Side-chain swaps in a nanobody against ribonuclease P protein

The target is the ribonuclease P protein component from Phycisphaerales: MNPSPGTPPESEPRRPTYRPKHRLIHNAEFSAVYSAKLKKPAGPIVVFALPNALGHPRLGLSVGRRVGNAVKRNAIKRRLRDAFRLIAADWPAGQTGLDLVIVVRPHDTRPASAYMGLMESAIGRIQATIDKQRQDAGP

The starting nanobody, numbered sequentially along its chain: QVQLVESGGALVQPGGSLRLSCAASGFTVSSNWMRWYRQAPGKEREWVAGMFPRRGSTSYEDSVKGRFTISRDDARNTVYLQMNSLKPEDTAVYYCNVSRRRLYWGQGTQVTVSS

The two are predicted to dock like this:
């Protein structure tokens, strides 16, 4: 005997205000990431990063009006978040976390898989920079 | 105990090919960011290639794109770097790397491209 179908569709109770553990929300969080001066471009995006102590990544997006209208900007945001969720799900246990801010330049909207490749390329180069700094401090 | 052991470095002529191996123990290569670096004499160690965990997405430094390929054999817990169309500029000690709570490096393997 199967359970009843899902929740009532018309009025979902609003949960108390919460911040998803993988999102950057506050201006101070964005400012901290920018101030680290650790960034790598990948096609139409620039990924800024700041190591964190959380053991997982967090994401903030900056998609300005020059990118397009609200429909286009929201489509890009959705696809970037979809790509990020896969990256976060595969974040290695014990790996230093990164606060990431992605700044988007004007471009034609791409599939989430394309954004995932761009993000992974930028993150890989960011991590290489971090590793070099650790190497310079000695083994 | 995390351990990385590189092998396969050799002297080769320009245009030649080599495959480097990085045998890992103490962790699973498929669950970690695996990377190759190299260090030429008198130069800083530079990133060459990386492989993301699980799905295994790859990334490369611009000067090696199209010539080098990172791959892994999960059953042997080993990461590879296939190097084709080798140039004298590729001469370096090549290091395998994993970043966990700290950085772990192998001892390196020497690649020399010379006629």
């Amino acid at each position: 005997m199967n359970p009843s179908p899902g929740t009532p569709p018309e009025s979902e109770p609003r949960r108390p205000t919460y911040r998803p553990k993988h999102r950057l929300i506050h201006n101070a969080e964005f400012s901290a990431v920018y101030s680290a001066k650790l960034k790598k471009p990948a096609g139409p995006i620039v990924v800024f990063a700041l190591p964190n102590a959380l053991g997982h990544p967090r994401l903030g997006l900056s998609v300005g009006r020059r990118v397009g209208n609200a429909v286009k900007r929201n489509a890009i945001k959705r696809r970037l978040r979809d790509a990020f969720r896969l990256i976060a799900a595969d974040w290695p246990a014990g790996q230093t976390g990164l606060d990431l801010v992605i700044v988007v330049r004007p471009h034609d909207t791409r599939p989430a898989s394309a954004y995932m490749g761009l993000m992974e390329s930028a993150i890989g180069r960011i991590q290489a920079t971090i590793d070099k700094q650790r190497q310079d401090a000695g083994p | 105990q995390v351990q990385l052991v590189e092998s396969g470095g050799a002297l080769v002529q320009p245009g030649g090919s080599l495959r480097l191996s990085c045998a890992a123990s103490g962790f699973t290569v498929s669950s970690n960011w695996m990377r190759w670096y190299r260090q030429a004499p008198g130069k800083e160690r530079e990133w060459v290639a990386g492989m993301f965990p699980r799905r295994g997405s790859t990334s490369y430094e611009d000067s090696v794109k199209g010539r080098f390929t990172i791959s892994r054999d999960d059953a042997r817990n080993t990461v590879y770097l296939q190097m084709n169309s080798l140039k004298p500029e590729d001469t370096a000690v090549y290091y395998c790397n994993v970043s966990r709570r700290r950085l772990y490096w192998g001892q390196g393997t020497q690649v020399t491209v010379s006629s």

All structures and binding effects here are computed rather than measured, so they may be mistaken.

1. F52->M/R100->M is predicted to be tolerated, ranking level with the starting design, which remains the reference. In the binder's CDR2, methionine keeps the ring's contacts with target I87 and E120 and also reaches D90, so an aromatic seems unnecessary. CDR3 position 100 only grazes the target with either side chain.

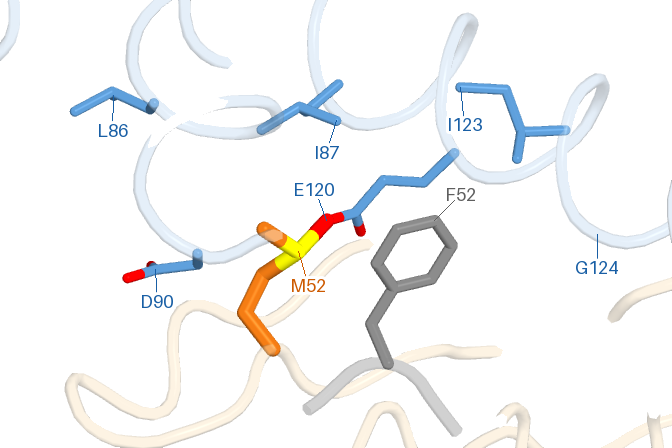
F52->M near target I87, D90 and E120, with the old side chain gray, the new one orange and target residues blue. Here and below, any dashes link polar atoms that lie close in one sampled model; the text goes by what most predictions agree on, which may be fewer bonds.

2. F52->K/R102->T ranks far lower, and no reliable pose emerges. Binder F52 lies against target I87 and E120, while R102 in CDR3 only brushes target R134. A charge beside the greasy I87 could be costly, but the two swaps can't be separated.

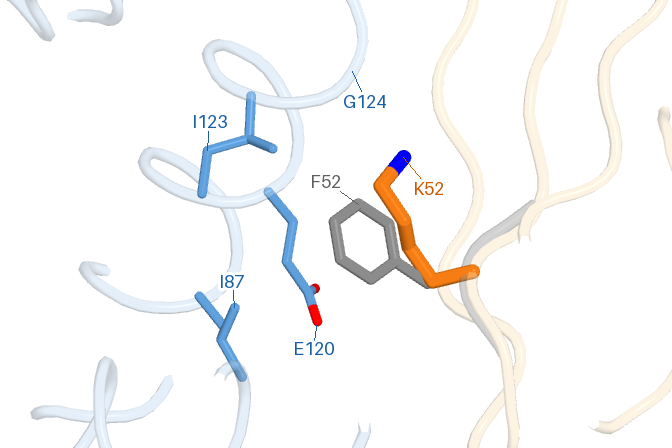
F52->K laid onto the reference pose, near target I87, E120 and I123.

3. S31->H leaves the ranking essentially unchanged and is not kept. This CDR1 position just skims target P92 as either serine or histidine. Elsewhere, binder R55 loses its salt bridge to target D90, at no evident cost.

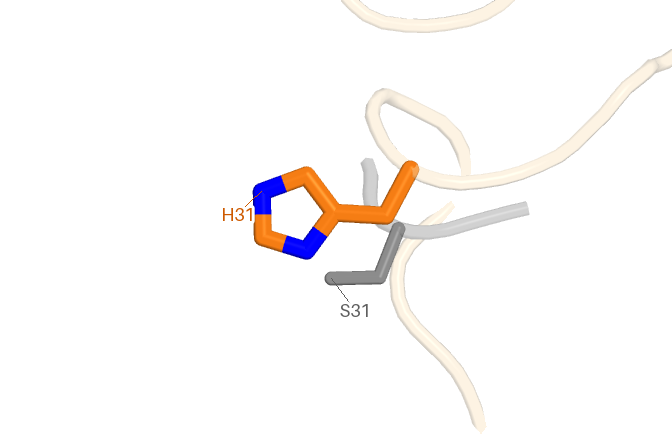
S31->H, with no target residue close enough to draw.

4. W33->M/S99->Q ranks better and becomes the reference. In CDR1, methionine keeps the tryptophan's packing on the target's W91, P92 and Q95 loop, trading I123 for Q127. In CDR3, serine hydrogen-bonds to target Q95, whereas the longer glutamine also rests against it and bonds to T96. That extra reach may help, though this design alone can't assign the credit.

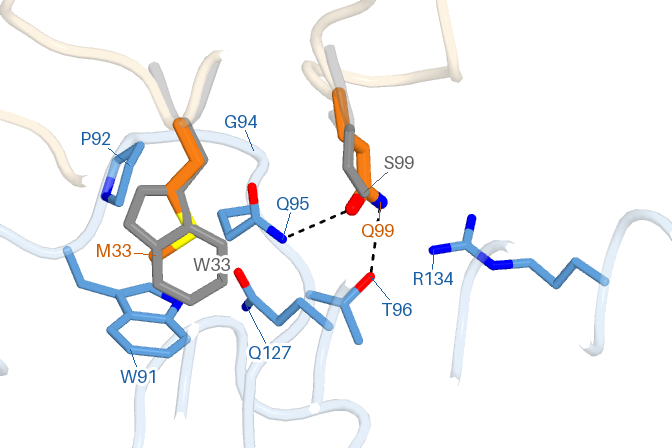
W33->M/S99->Q among target W91, P92, Q95, T96 and Q127.

5. F52->L/S59->N is predicted to weaken binding sharply, leaving no trustworthy pose. In the reference, binder F52 covers target I87, E120 and I123, and S59, also in CDR2, sits against target R125. Branched leucine might fit poorly, or asparagine might crowd the helix.

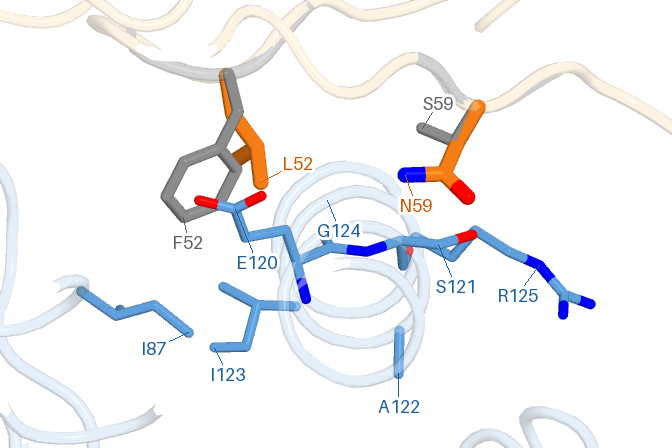
F52->L/S59->N laid onto the reference pose, near target I87, E120, I123 and R125.

6. With S31->I/S57->D, the design ranks much worse and cannot be placed with confidence. Binder S31 is peripheral, but S57 in CDR2 hydrogen-bonds to target E120. Aspartate would put one negative charge against another, making it the likelier cause, though it isn't tested alone.

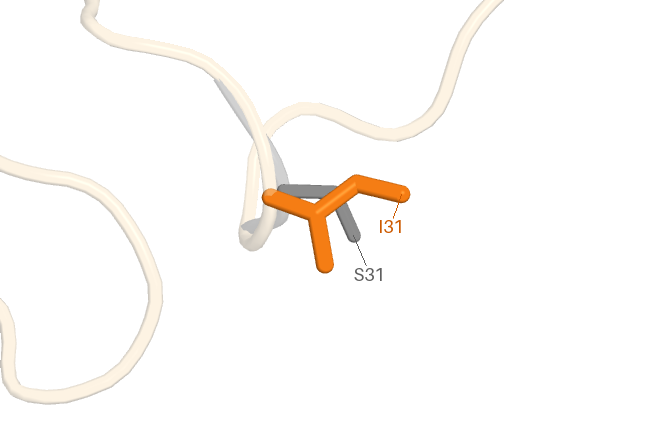
S31->I laid onto the reference pose, with no target residue near enough to show.

7. N32->E/T58->S makes no real difference to the ranking, so the reference stands. At CDR1 position 32, asparagine grazes target P92, and glutamate adds only a faint touch on A93. CDR2 position 58 loses its marginal contact with target S121. Both appear to lie at the rim.

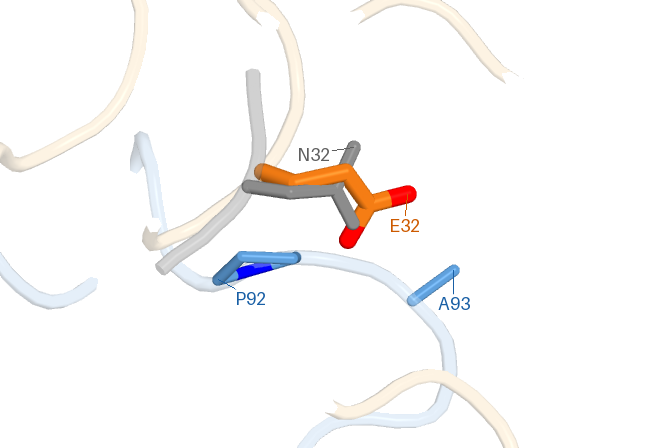
N32->E beside target P92 and A93.

8. M33->L/F52->Y is predicted to be very damaging, and the pose becomes uncertain. Binder M33 fits against target W91, P92, Q95 and Q127, a shape leucine may follow less well. Tyrosine adds a hydroxyl to a ring already touching target E120 and I123, where there may be no room. Either could be responsible.

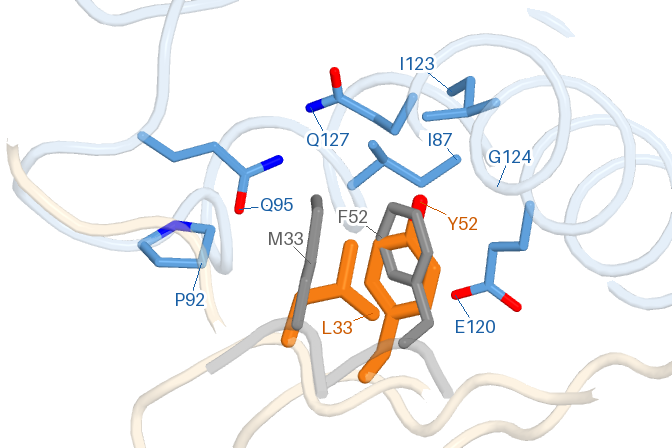
M33->L/F52->Y among target P92, Q95, E120, I123 and Q127.

9. R101->G ranks higher and takes over as the reference. This CDR3 arginine has no stable target contact in the preceding reference. Glycine makes a backbone-to-backbone hydrogen bond with target G94, restoring one seen in the starting design. Its flexibility probably helps the two loops meet.

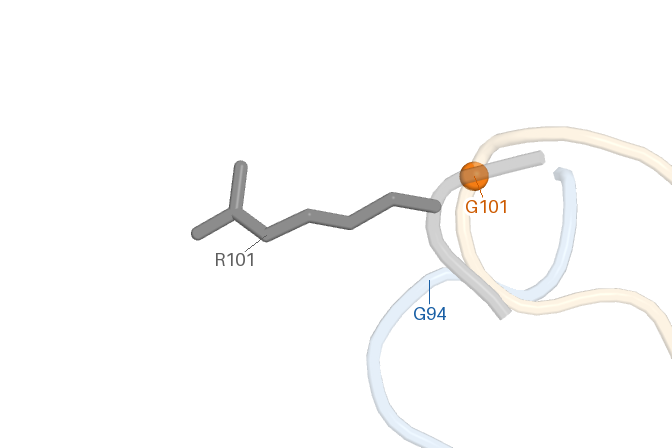
R101->G next to target G94.

10. P53->R ranks far worse, with no dependable pose. The CDR2 proline nestles against target D90 and P92. Arginine could in principle pair with D90, but the likely need here is a compact residue that holds the loop's shape.

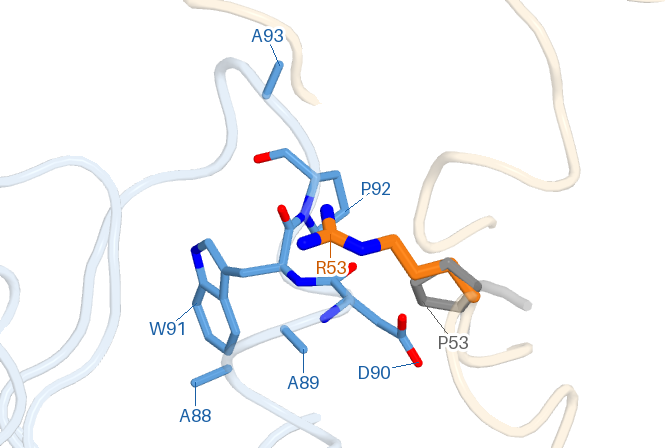
P53->R laid onto the reference pose, near target D90, W91 and P92.

11. S57->N is predicted to be tolerated, with no net gain, and serine stays. Asparagine preserves the hydrogen bond to target E120 and adds some packing there, so a neutral donor seems sufficient. New contacts from binder G101 to target R134 and binder Q107 to target P139 don't lift the ranking.

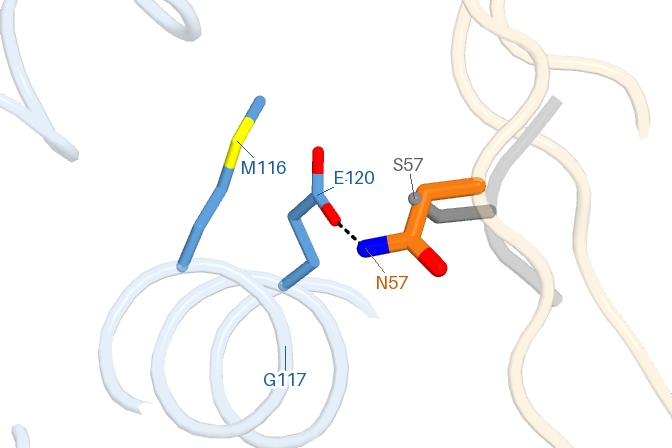
S57->N near target M116, G117 and E120.

12. R35->K/F52->A is predicted to strengthen binding, and both swaps carry forward. In CDR1, lysine retains arginine's salt bridge to target D131 and adds packing on A128. Alanine at binder position 52 still touches target E120 but gives up I123. The ring is dispensable in this combination, although which swap brings the gain is unresolved.

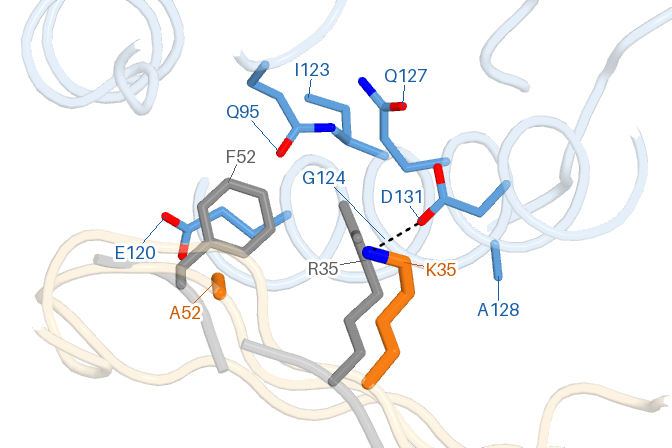
R35->K/F52->A along target E120, I123, A128 and D131.

13. G101->D ranks much lower. The backbone bond to target G94 gives way to a glancing contact. The effect spreads, as binder M33 comes off target W91 and Q95 and binder Q99 loses its hydrogen bond to Q95. Aspartate apparently disturbs how the binder seats on this whole loop.

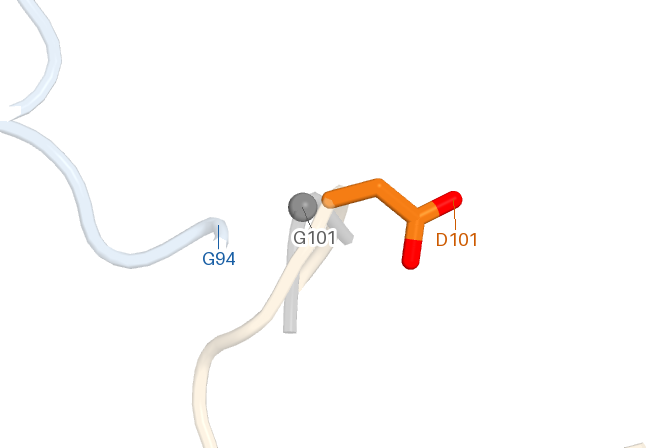
G101->D beside target G94.

14. For S59->K/G101->K, the prediction is heavy damage, without a credible pose. Binder S59 sits against target S121 and R125, where lysine brings bulk and a like charge. Replacing binder G101 also risks the backbone bond to target G94, so both swaps are suspect.

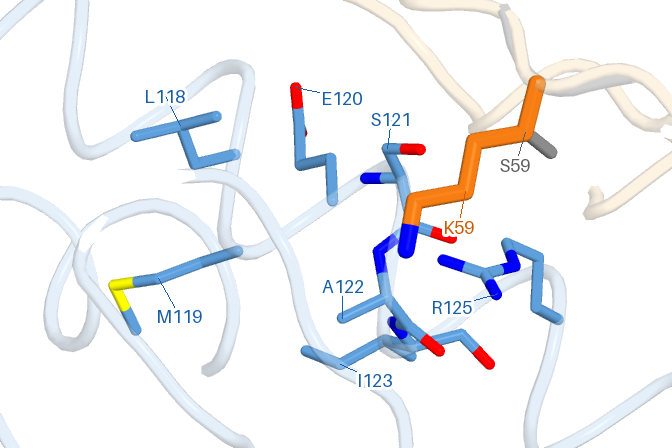
S59->K laid onto the reference pose, near target E120, S121 and R125.

15. S59->R alone ranks far lower, again with no settled pose. This shows that position 59 is sensitive by itself. Serine's snug place against target S121 and R125 suggests limited room, which would also fit the asparagine and lysine designs. Repulsion from R125 may add to the penalty for basic residues.

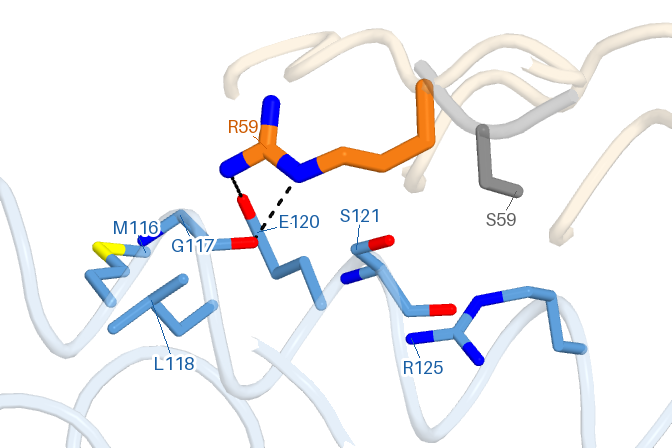
S59->R near target E120, S121 and R125.

16. S57->A/Q99->S is predicted to weaken binding greatly, and no firm pose is found. Alanine lacks the hydroxyl that binder S57 offers target E120. Serine is probably too short to reproduce binder Q99's bonds to target Q95 and to both the side chain and backbone of T96. Their separate costs are unknown.

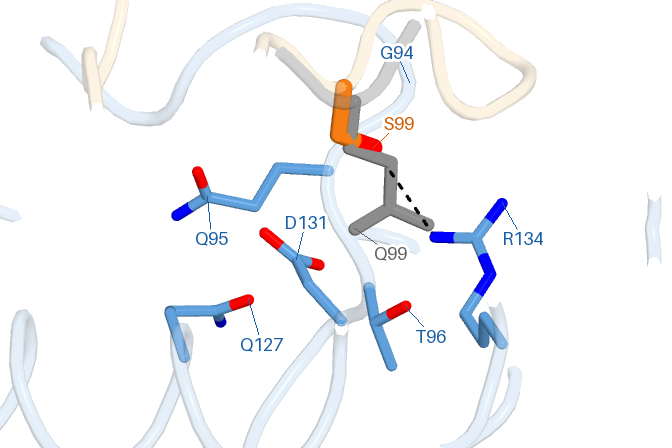
Q99->S near target G94, Q95 and T96.

17. M33->W ranks better and becomes the reference. The broad indole keeps methionine's contacts with target W91, P92, Q95 and Q127 and adds I123, plausibly bridging loop and helix more fully. Binder K35 trades its D131 salt bridge for a hydrogen bond to target Q127, and binder Y37 loses its bond to the target A128 backbone. This reversal suggests glutamine drove the gain in design 4, though the surroundings have since changed.

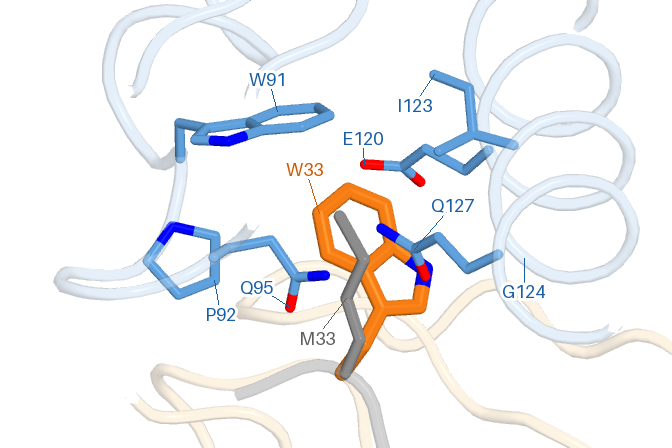
M33->W among target W91, P92, Q95, I123 and Q127.

Design 17 is the best overall, ranking far above the start with a confidently predicted interface. It carries R35->K/F52->A/S99->Q/R101->G: QVQLVESGGALVQPGGSLRLSCAASGFTVSSNWMKWYRQAPGKEREWVAGMAPRRGSTSYEDSVKGRFTISRDDARNTVYLQMNSLKPEDTAVYYCNVQRGRLYWGQGTQVTVSS

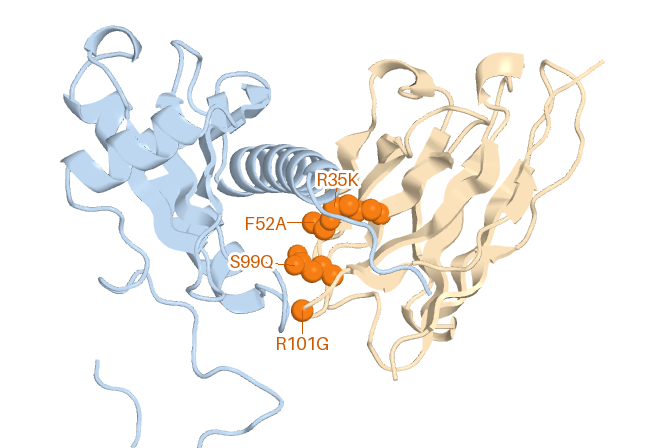
The final complex, with the target pale blue, the binder pale orange and side chains that differ from the start as orange spheres.

The predictions favor a binder that grips both the target's W91 to T96 loop and the neighboring helices. For the loop, that means a broad aromatic at binder 33, a long neutral hydrogen bonder such as glutamine at 99, and glycine at 101 to meet the target G94 backbone.

On the helices, the modelled binder offers R55 to target D90 and E120, R54 against D90, and a neutral donor at 57 for E120. Binder K35 bonds to target Q127, while framework Y37 bonds to D131 and W47 lies on R125 and A128. Of these, only 35 and 57 are varied, so the others' roles rest on the modelled contacts. Alanine suffices at binder 52 alongside K35, and the compact P53 and S59 are best retained.

The clearest things to avoid are arginine at binder 53 or 59 and aspartate at 101. Paired swaps also cast doubt on aspartate or alanine at 57 and on lysine, leucine or tyrosine at 52. The swaps tried at rim positions 31, 32, 58 and 100 bring no predicted gain.